Sequence changes in a minibinder against an HPt domain-containing protein

The target was an HPt domain-containing protein, with the sequence: MDNLEKYDQMLAEIRRDFLNKLEVISDKMKMLYEDPSLCFTDSQAFSEMKTIAHNLHGSAGTFGFKPISEAATPLDRLLTDLEQGYQGMSVDEQNLKRIRAMLSELIVSVDESLTRDDG

The starting minibinder had the sequence: SKKEREERVKELAFEGLPDISKMVKENGDDLDPGELKPSKKVRELYSFIVDMFADDRKFLERMLSVIENDEILRKFFGEEFLEKIREKLKALN

Folding the sequences together gives this model.
């Protein structure tokens, strides 16, 4: 068949696989949103949030999820900065507020994409 | 038009390479369903794109150059993929 049609089919399969993973990621982000202070007290929670933010920042735009990538960027950057300062870091109410706000925007962006592209 | 669509496919392919590199850098292995690692299907898509534009020397030279100069992309795509591009370039001579 036409090469462009085959390209579109292959891209749609990749996009569908990404959407299936987003459902799981949305649930994880909502659990982290319940208590964002876990980023400072639980190394597994920090690693999970950072991995989510970084992967969404890096991959979502190319496969048609640019709003998700844009929403993930501030969170990925903040968590990277916190990781570099972890050894001298104290819990900061301002950083907790920022994480909560950034995570909320990312959750909204992901859920909007799941609702819109659930076809 | 078809030509505009094909040029967009090439543009998106190059725009996607830094994103793939970032995703691979953070992950090492096959993991839980929640992982967003680039899949085997992404490698298959890029292999198909190389086939689509096998007669475009400039595209093939740029794709080869970008991937072979990025250690992460080189590992993700594998030497077999780079050799595929090199073989197509030889066929154009």
């Amino acid at each position: 068949m036409d090469n462009l049609e085959k390209y579109d089919q292959m891209l749609a399969e990749i996009r569908r696989d990404f959407l299936n993973k987003l459902e799981v990621i949305s649930d994880k982000m909502k659990m982290l949103y319940e208590d964002p202070s876990l980023c400072f007290t639980d190394s597994q929670a920090f690693s999970e949030m950072k991995t989510i933010a970084h992967n969404l920042h890096g991959s979502a735009g190319t496969f048609g999820f640019k709003p998700i990538s844009e929403a993930a960027t501030p969170l990925d950057r903040l968590l990277t900065d916190l990781e570099q300062g972890y050894q001298g870091m104290s819990v900061d109410e301002q950083n907790l507020k920022r994480i909560r706000a950034m995570l909320s925007e990312l959750i909204v962006s992901v859920d909007e994409s799941l609702t819109r592209d659930d076809g | 038009s078809k030509k505009e669509r094909e040029e967009r496919v090439k543009e998106l392919a190059f725009e996607g390479l830094p994103d793939i590199s970032k995703m691979v850098k953070e992950n090492g292995d096959d993991l839980d369903p929640g992982e967003l690692k680039p899949s085997k299907k992404v490698r298959e898509l890029y292999s198909f794109i190389v086939d689509m534009f096998a007669d475009d020397r400039k595209f093939l030279e740029r794709m080869l150059s970008v991937i072979e100069n990025d250690e992460i992309l080189r590992k993700f795509f594998g030497e077999e993929f780079l050799e595929k591009i090199r073989e197509k370039l030889k066929a154009l001579n």

All structures and binding outcomes were predictions drawn from a modelled interface, and none was measured.

Round 1 changed V to I at position 42, in the binder's second helix, where the valine rested against target I14. The change was expected to make binding neither stronger nor weaker, and the starting design remained the running best. The isoleucine only grazed target I14 and T62, and binder D19 traded its hydrogen bond to T62 for a packing contact. The extra methyl group apparently found little to hold.

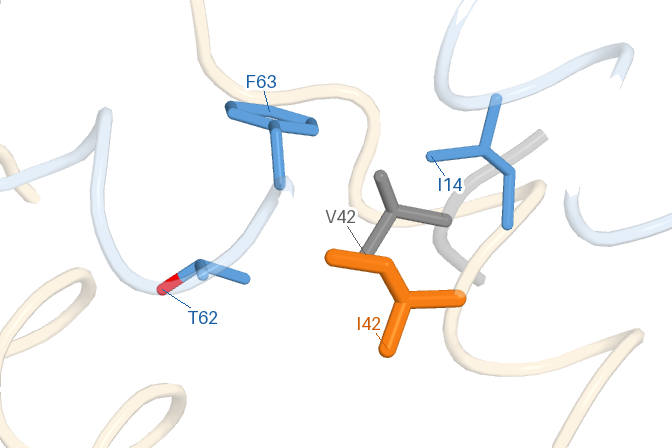
V to I at binder position 42 near target I14, T62 and F63, with the old side chain in gray, the new one in orange and target residues in blue. Throughout, dashed lines are the polar contacts of just the one model drawn; some don't hold up in repeat predictions, and the text doesn't count them.

Round 2 changed G to Q at position 16, in the first helix, where the glycine scarcely reached target T62. The change was predicted to enhance affinity and was carried forward. The glutamine lay against target T62 and hydrogen-bonded to the backbone of G61 and T62, while binder D19 gained packing on target G61. A long polar side chain probably helped by reaching backbone groups that glycine could not, and may also have steadied the helix.

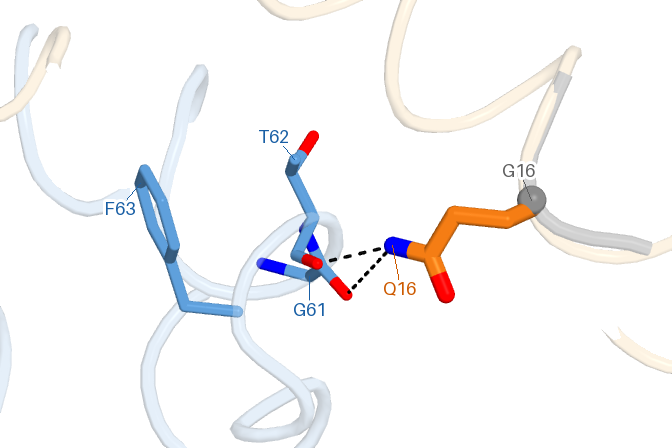
G to Q at binder position 16 near target G61, T62 and F63, with the old binder superimposed on the new pose.

Round 3 changed E to S at position 26 and N to H at position 27. Binder E26 had packed against target H54, H57 and G58, and binder N27 had hydrogen-bonded to target S59 and the N55 backbone. In predicted binding, the variant was essentially unchanged, and it was not kept. The serine retained packing and a backbone hydrogen bond with target H54, whereas the histidine found no lasting partner. The lost contacts therefore seemed to contribute little.

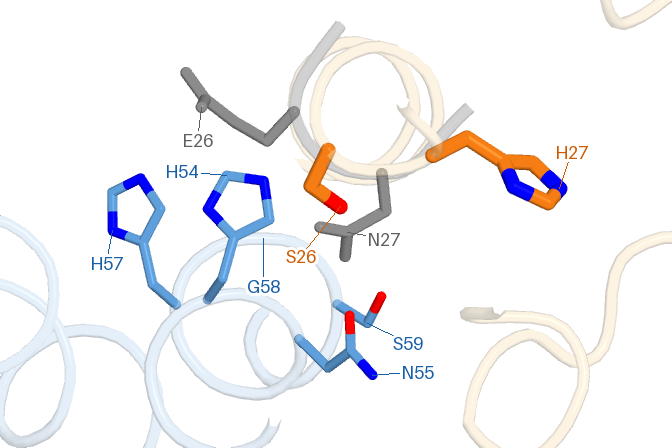
E to S at binder position 26 and N to H at position 27, near target H54, N55, H57, G58 and S59.

Round 4 changed E to K at position 6 and Q to V at position 16. Binder E6 had rested on target L4, and binder Q16 had bonded to the backbone of target G61 and T62. Relative to the running best, computed affinity fell sharply. The binder adopted a different pose, with the valine against target K6 and Y7 and the new lysine near the like charge of target K21. Losing the glutamine's hydrogen bonds was a plausible cause, but could not be separated from the charge reversal.

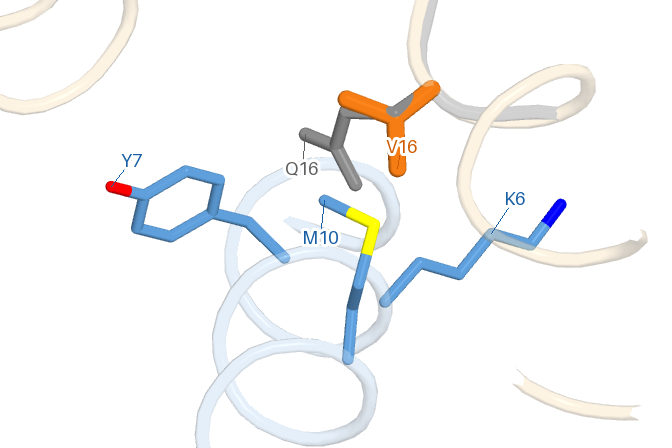
Q to V at binder position 16 near target K6, Y7 and M10, with the old binder superimposed on the new pose.

Round 5 changed L to F at position 31, a binder loop site with no stable contact to the target. For predicted binding, the change was neutral, and it was set aside. The phenylalanine also failed to engage the target, which probably explained why its larger ring made little difference.

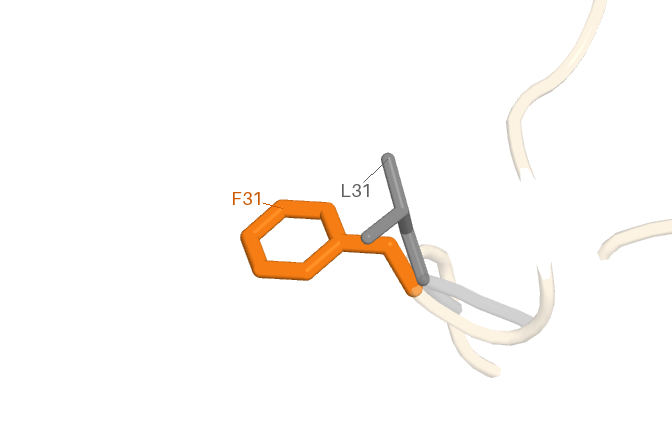
L to F at binder position 31, with no target residue near enough to be drawn.

Round 6 changed F to M at position 48 and M to F at position 52, both in the second helix. Binder F48 had covered target N3, K6, Y7 and M10, and binder M52 had touched target N3 and L4. The pair was expected to weaken binding and was dropped. The new methionine reached only target K6 and Y7, while the new phenylalanine had the same partners as its predecessor. The ring appeared more useful at position 48, although neither change was tested alone.

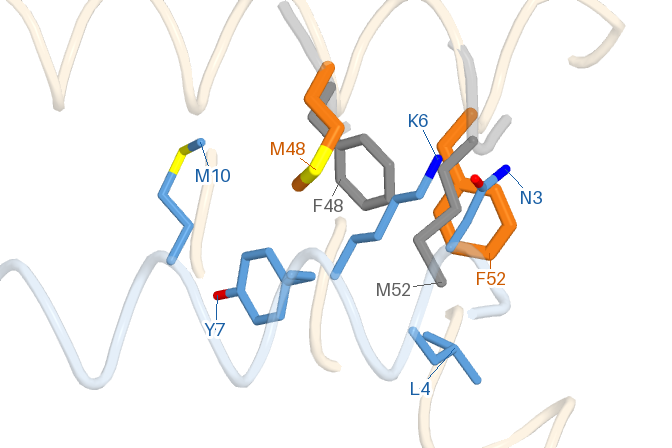
F to M at binder position 48 and M to F at position 52, near target N3, L4, K6, Y7 and M10.

Round 7 changed F to D at position 48 and M to E at position 52, replacing the same two residues that lay along the target helix from N3 to M10. The pair was predicted to reduce affinity greatly. No reliable pose emerged, so new contacts could not be assigned. Two carboxylates were probably poor substitutes on a surface formed partly by target L4, Y7 and M10, since burying a charge carries a large desolvation cost.

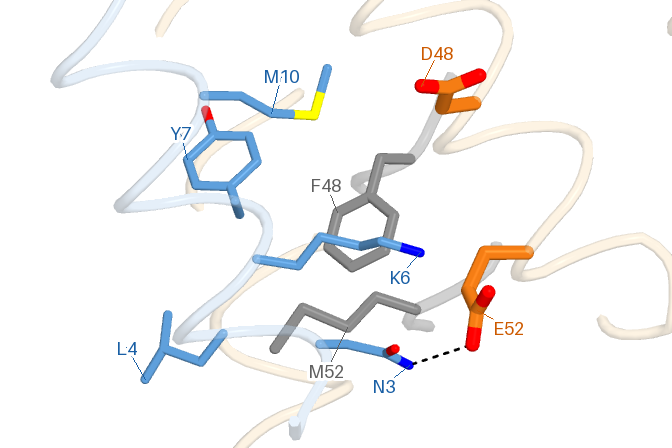
F to D at binder position 48 and M to E at position 52, shown with target N3, L4, K6, Y7 and M10.

Round 8 changed I to F at position 20, where the isoleucine lightly brushed target T62. In modelled binding, the variant was impaired. The phenylalanine made no better contact with T62, and neighbouring binder D19 lost its packing on target G61 and T62 and its backbone hydrogen bond with T62. The bulky ring may have disturbed the seating of the first helix.

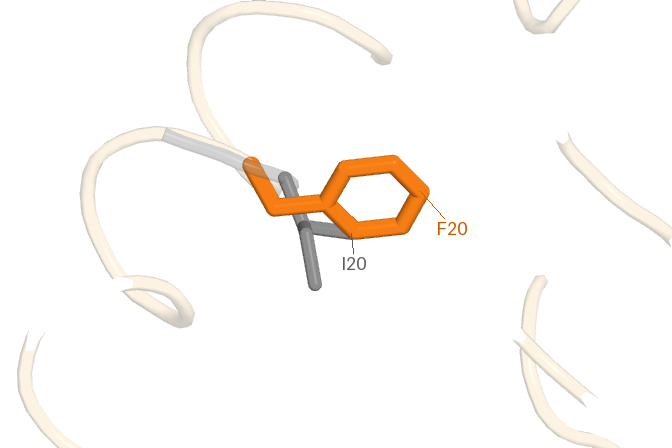
I to F at binder position 20, with the old binder superimposed on the new pose and no target residue near enough to be drawn.

Round 9 changed M to T at position 52, where the methionine lay against target N3 and L4. Predicted affinity was maintained, and the running best stayed as it was. The threonine touched only N3, and binder K2 also lost contact with target L4. This tolerance suggested, without proving, that the losses in rounds 6 and 7 arose mainly at position 48.

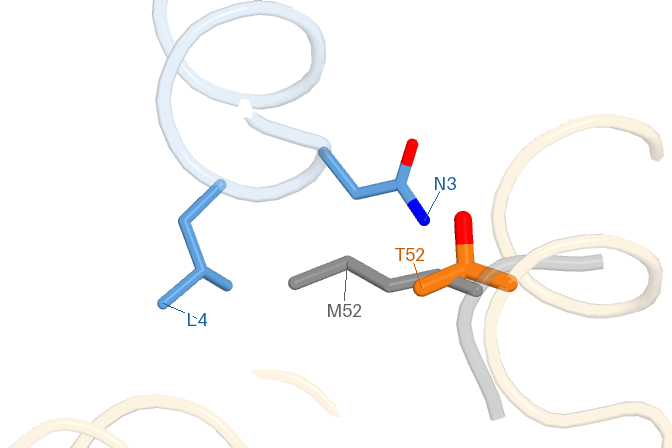
M to T at binder position 52, near target N3 and L4.

Round 10 changed V to Q at position 42, where the valine by then made only glancing contact with target I14, T62 and F63. As far as computed binding went, the change was neutral, and it was not retained. The glutamine skimmed the same residues, and binder D19 lost a salt bridge with target K66. Loose packing could explain why position 42 accepted both isoleucine and a polar residue.

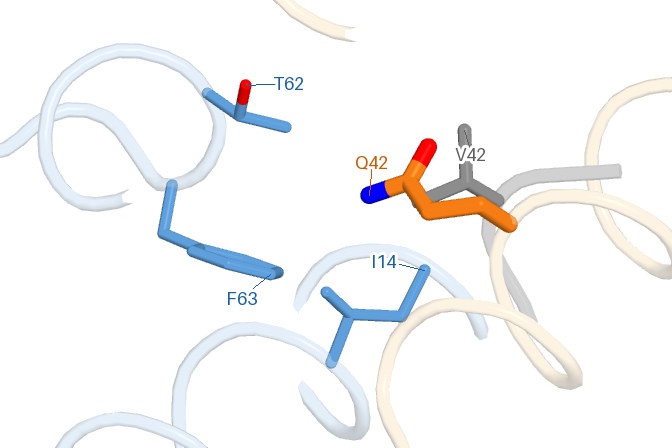
V to Q at binder position 42, near target I14, T62 and F63.

Round 11 changed L to F at position 31 and P to L at position 38. Binder L31 had no regular target partner, and binder P38, in the second helix, touched target F63. The models gave reason to expect stronger binding, and both changes entered the running best. Binder F31 still made no steady contact, but L38 packed against target I14, D17, F18 and F63, and binder D32 and E35 gained salt bridges with target K21. Because the change at position 31 had been neutral alone, the gain probably came from leucine filling this largely hydrophobic patch.

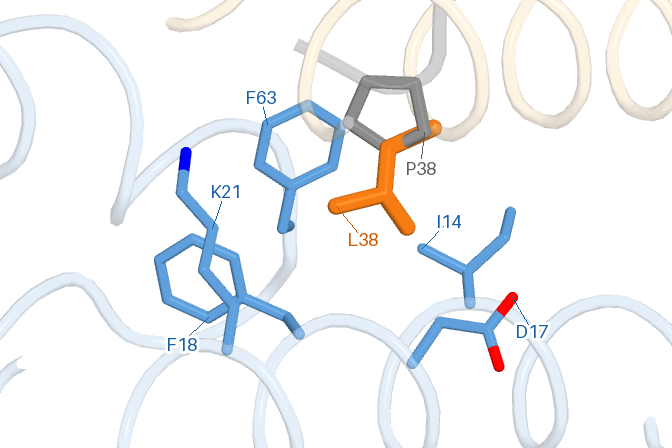
P to L at binder position 38, near target I14, D17, F18, K21 and F63.

Round 12 changed L to P at position 12, a first-helix residue in marginal contact with target Y7. The prediction classed the change as strongly affinity-reducing. The binder moved to another pose, in which the proline just reached target R116. Since the leucine had made so little contact, the likely cause was structural: proline lacks the amide hydrogen needed within a helix and tends to bend it.

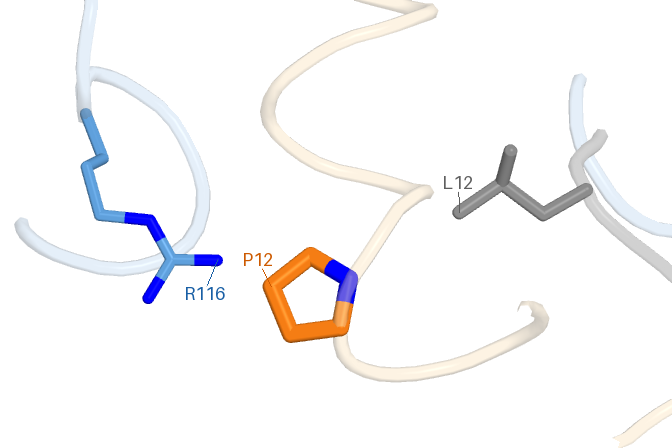
L to P at binder position 12 near target R116, with the old binder superimposed on the new pose.

Round 13 changed E to L at position 35, where the glutamate formed a salt bridge with target K21 and a hydrogen bond to target S59. Predicted binding was about the same, and the variant was not kept. The leucine packed against target F63 instead, and binder N27 lost its hydrogen bond to target S59. New nonpolar contact may have roughly offset the polar losses.

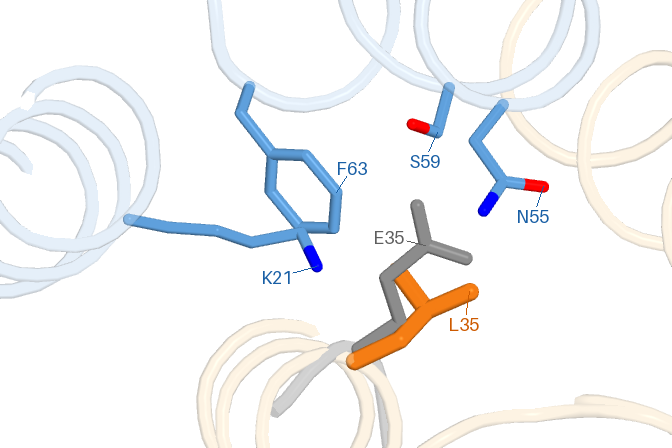
E to L at binder position 35, near target K21, N55, S59 and F63.

Round 14 changed L to E at position 36 and K to Y at position 37. Neither residue consistently touched the target in the running best, although binder L36 had done so in the starting design. Computed affinity increased, and both changes were carried forward. The glutamate made no stable contact, the tyrosine only grazed target D17, and binder V42 regained packing on target I14. These contacts did not clearly explain the gain, and neither change could be credited alone.

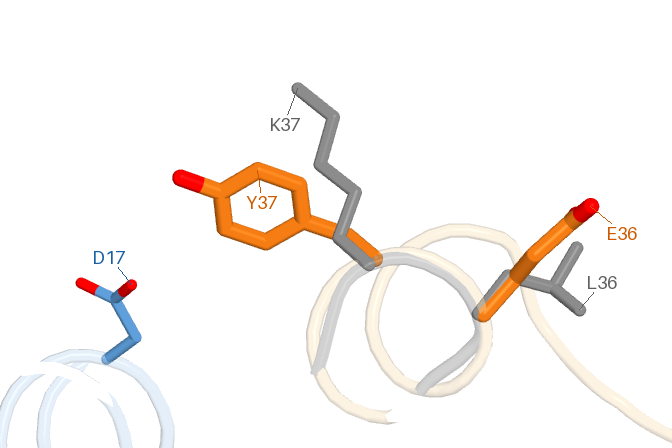
L to E at binder position 36 and K to Y at position 37, shown with target D17.

Round 15 changed D to Y at position 32 and F to L at position 48. Binder D32, in the loop, had formed a salt bridge with target K21, and binder F48 had covered target N3, K6, Y7 and M10. For modelled binding, the pair was highly detrimental. The leucine kept the same partners and the tyrosine packed against target F18, K21, N55 and S59, but binder Q16 lost its hydrogen bonds to target G61 and T62, as did binder D19 with T62. The tyrosine may have displaced the first helix, though a cost from the smaller residue at position 48 could not be excluded.

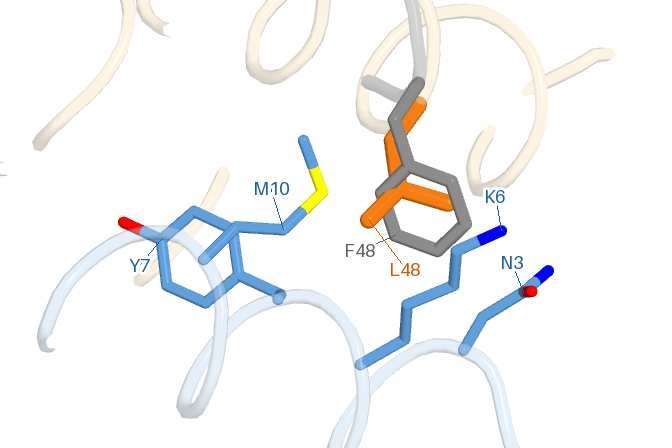
F to L at binder position 48, near target N3, K6, Y7 and M10.

Round 16 again changed E to L at position 35, where the glutamate now held only its hydrogen bond to target S59. Binding was expected to be neither stronger nor weaker, and the glutamate stayed. The leucine again met target F63, while binder N27 lost its bond to target S59 and binder L38 and V42 lost packing on target I14. As before, gains and losses seemed to cancel.

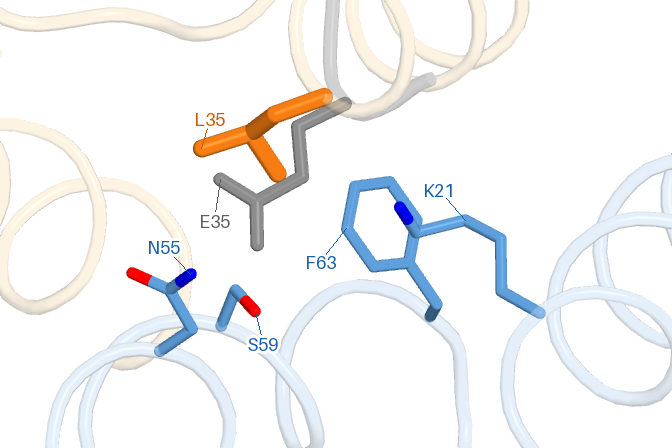
E to L at binder position 35, shown with target K21, N55, S59 and F63.

Round 17 changed E to D at position 44, where the glutamate hardly touched target M10. The change was predicted to be affinity-neutral and was not adopted. The aspartate was equally peripheral and other contacts held, so shortening the side chain while keeping its charge probably mattered little.

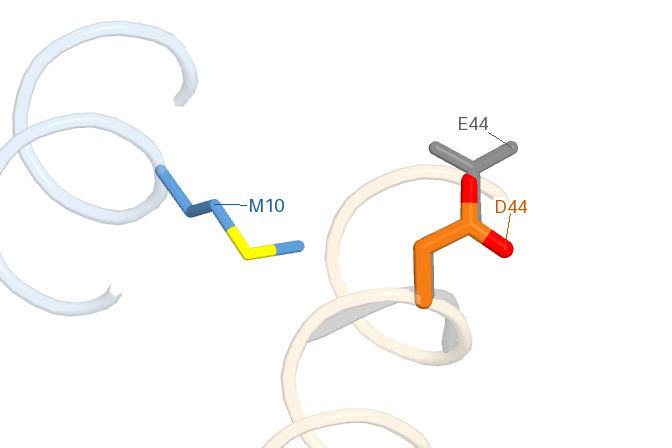
E to D at binder position 44, near target M10.

Round 18 changed V to I at position 9 and L to K at position 38. Binder V9 had rested on target Y7, and binder L38 on target I14, D17, F18 and F63. In predicted binding, the variant was severely impaired. The isoleucine stayed on Y7, but the lysine left the leucine's patch, lying against target T62 and bonding to the backbone of S59 and T62. Binder Q16 exchanged its bonds to target G61 and T62 for one to the F63 backbone. Placing a charge at a hydrophobic site was the likelier cause, although the changes were not separated.

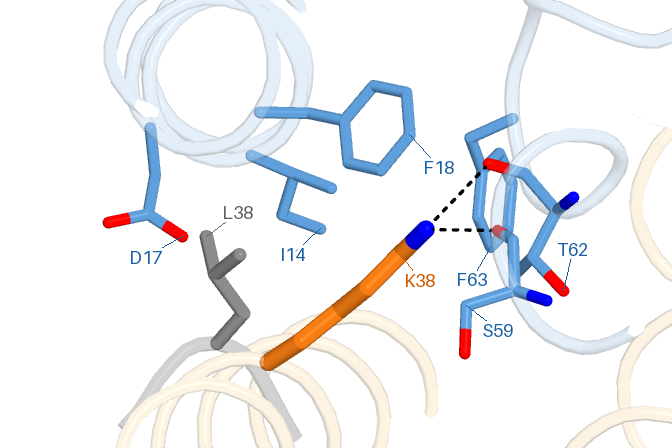
L to K at binder position 38, near target I14, D17, F18, S59, T62 and F63.

The best design overall came from round 14 and was predicted to bind far better than the start, with a confidently modelled interface. It carried G to Q at position 16, L to F at position 31, L to E at position 36, K to Y at position 37 and P to L at position 38.

Its sequence was: SKKEREERVKELAFEQLPDISKMVKENGDDFDPGEEYLSKKVRELYSFIVDMFADDRKFLERMLSVIENDEILRKFFGEEFLEKIREKLKALN

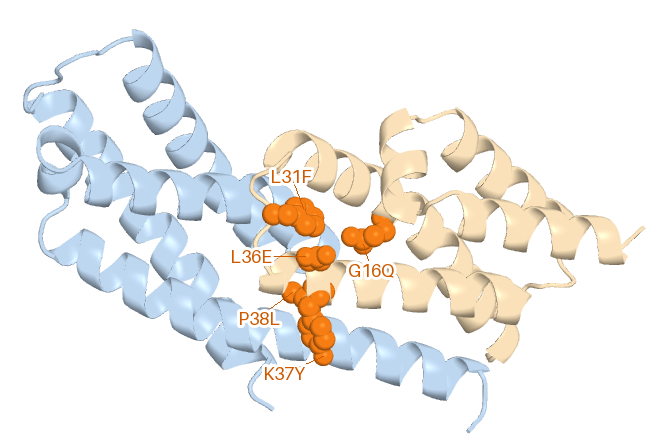
The final complex, with the target in pale blue, the binder in pale orange and side chains that differ from the start as orange spheres.

Taken together, the predictions favored three main features in a binder. The first was glutamine at position 16, long and polar enough to bond to the backbone of target G61 and T62, with binder D19, K22 and M23 engaging the target nearby. The second was a hydrophobic side chain, here leucine, at position 38, against target I14, F18 and F63. The third was a nonpolar face of binder V9, L45, F48 and I49 around target Y7 and M10, probably best with an aromatic ring at position 48. Salt bridges from binder R5, D19, D32 and K41 to target D8, K66, K21 and D17, respectively, accompanied these contacts. The binder pair E36 and Y37 was also favored, for unclear reasons, while positions 26, 27, 31, 35, 42 and 44 tolerated the substitutions tried and position 52 accepted threonine.

The predictions argued against proline at binder position 12 and a bulky ring at position 20 and, on the evidence of paired changes, against charges at positions 38 and 48. They also disfavored designs that gained new contacts while giving up the hydrogen bonds to the backbone of target G61 and T62.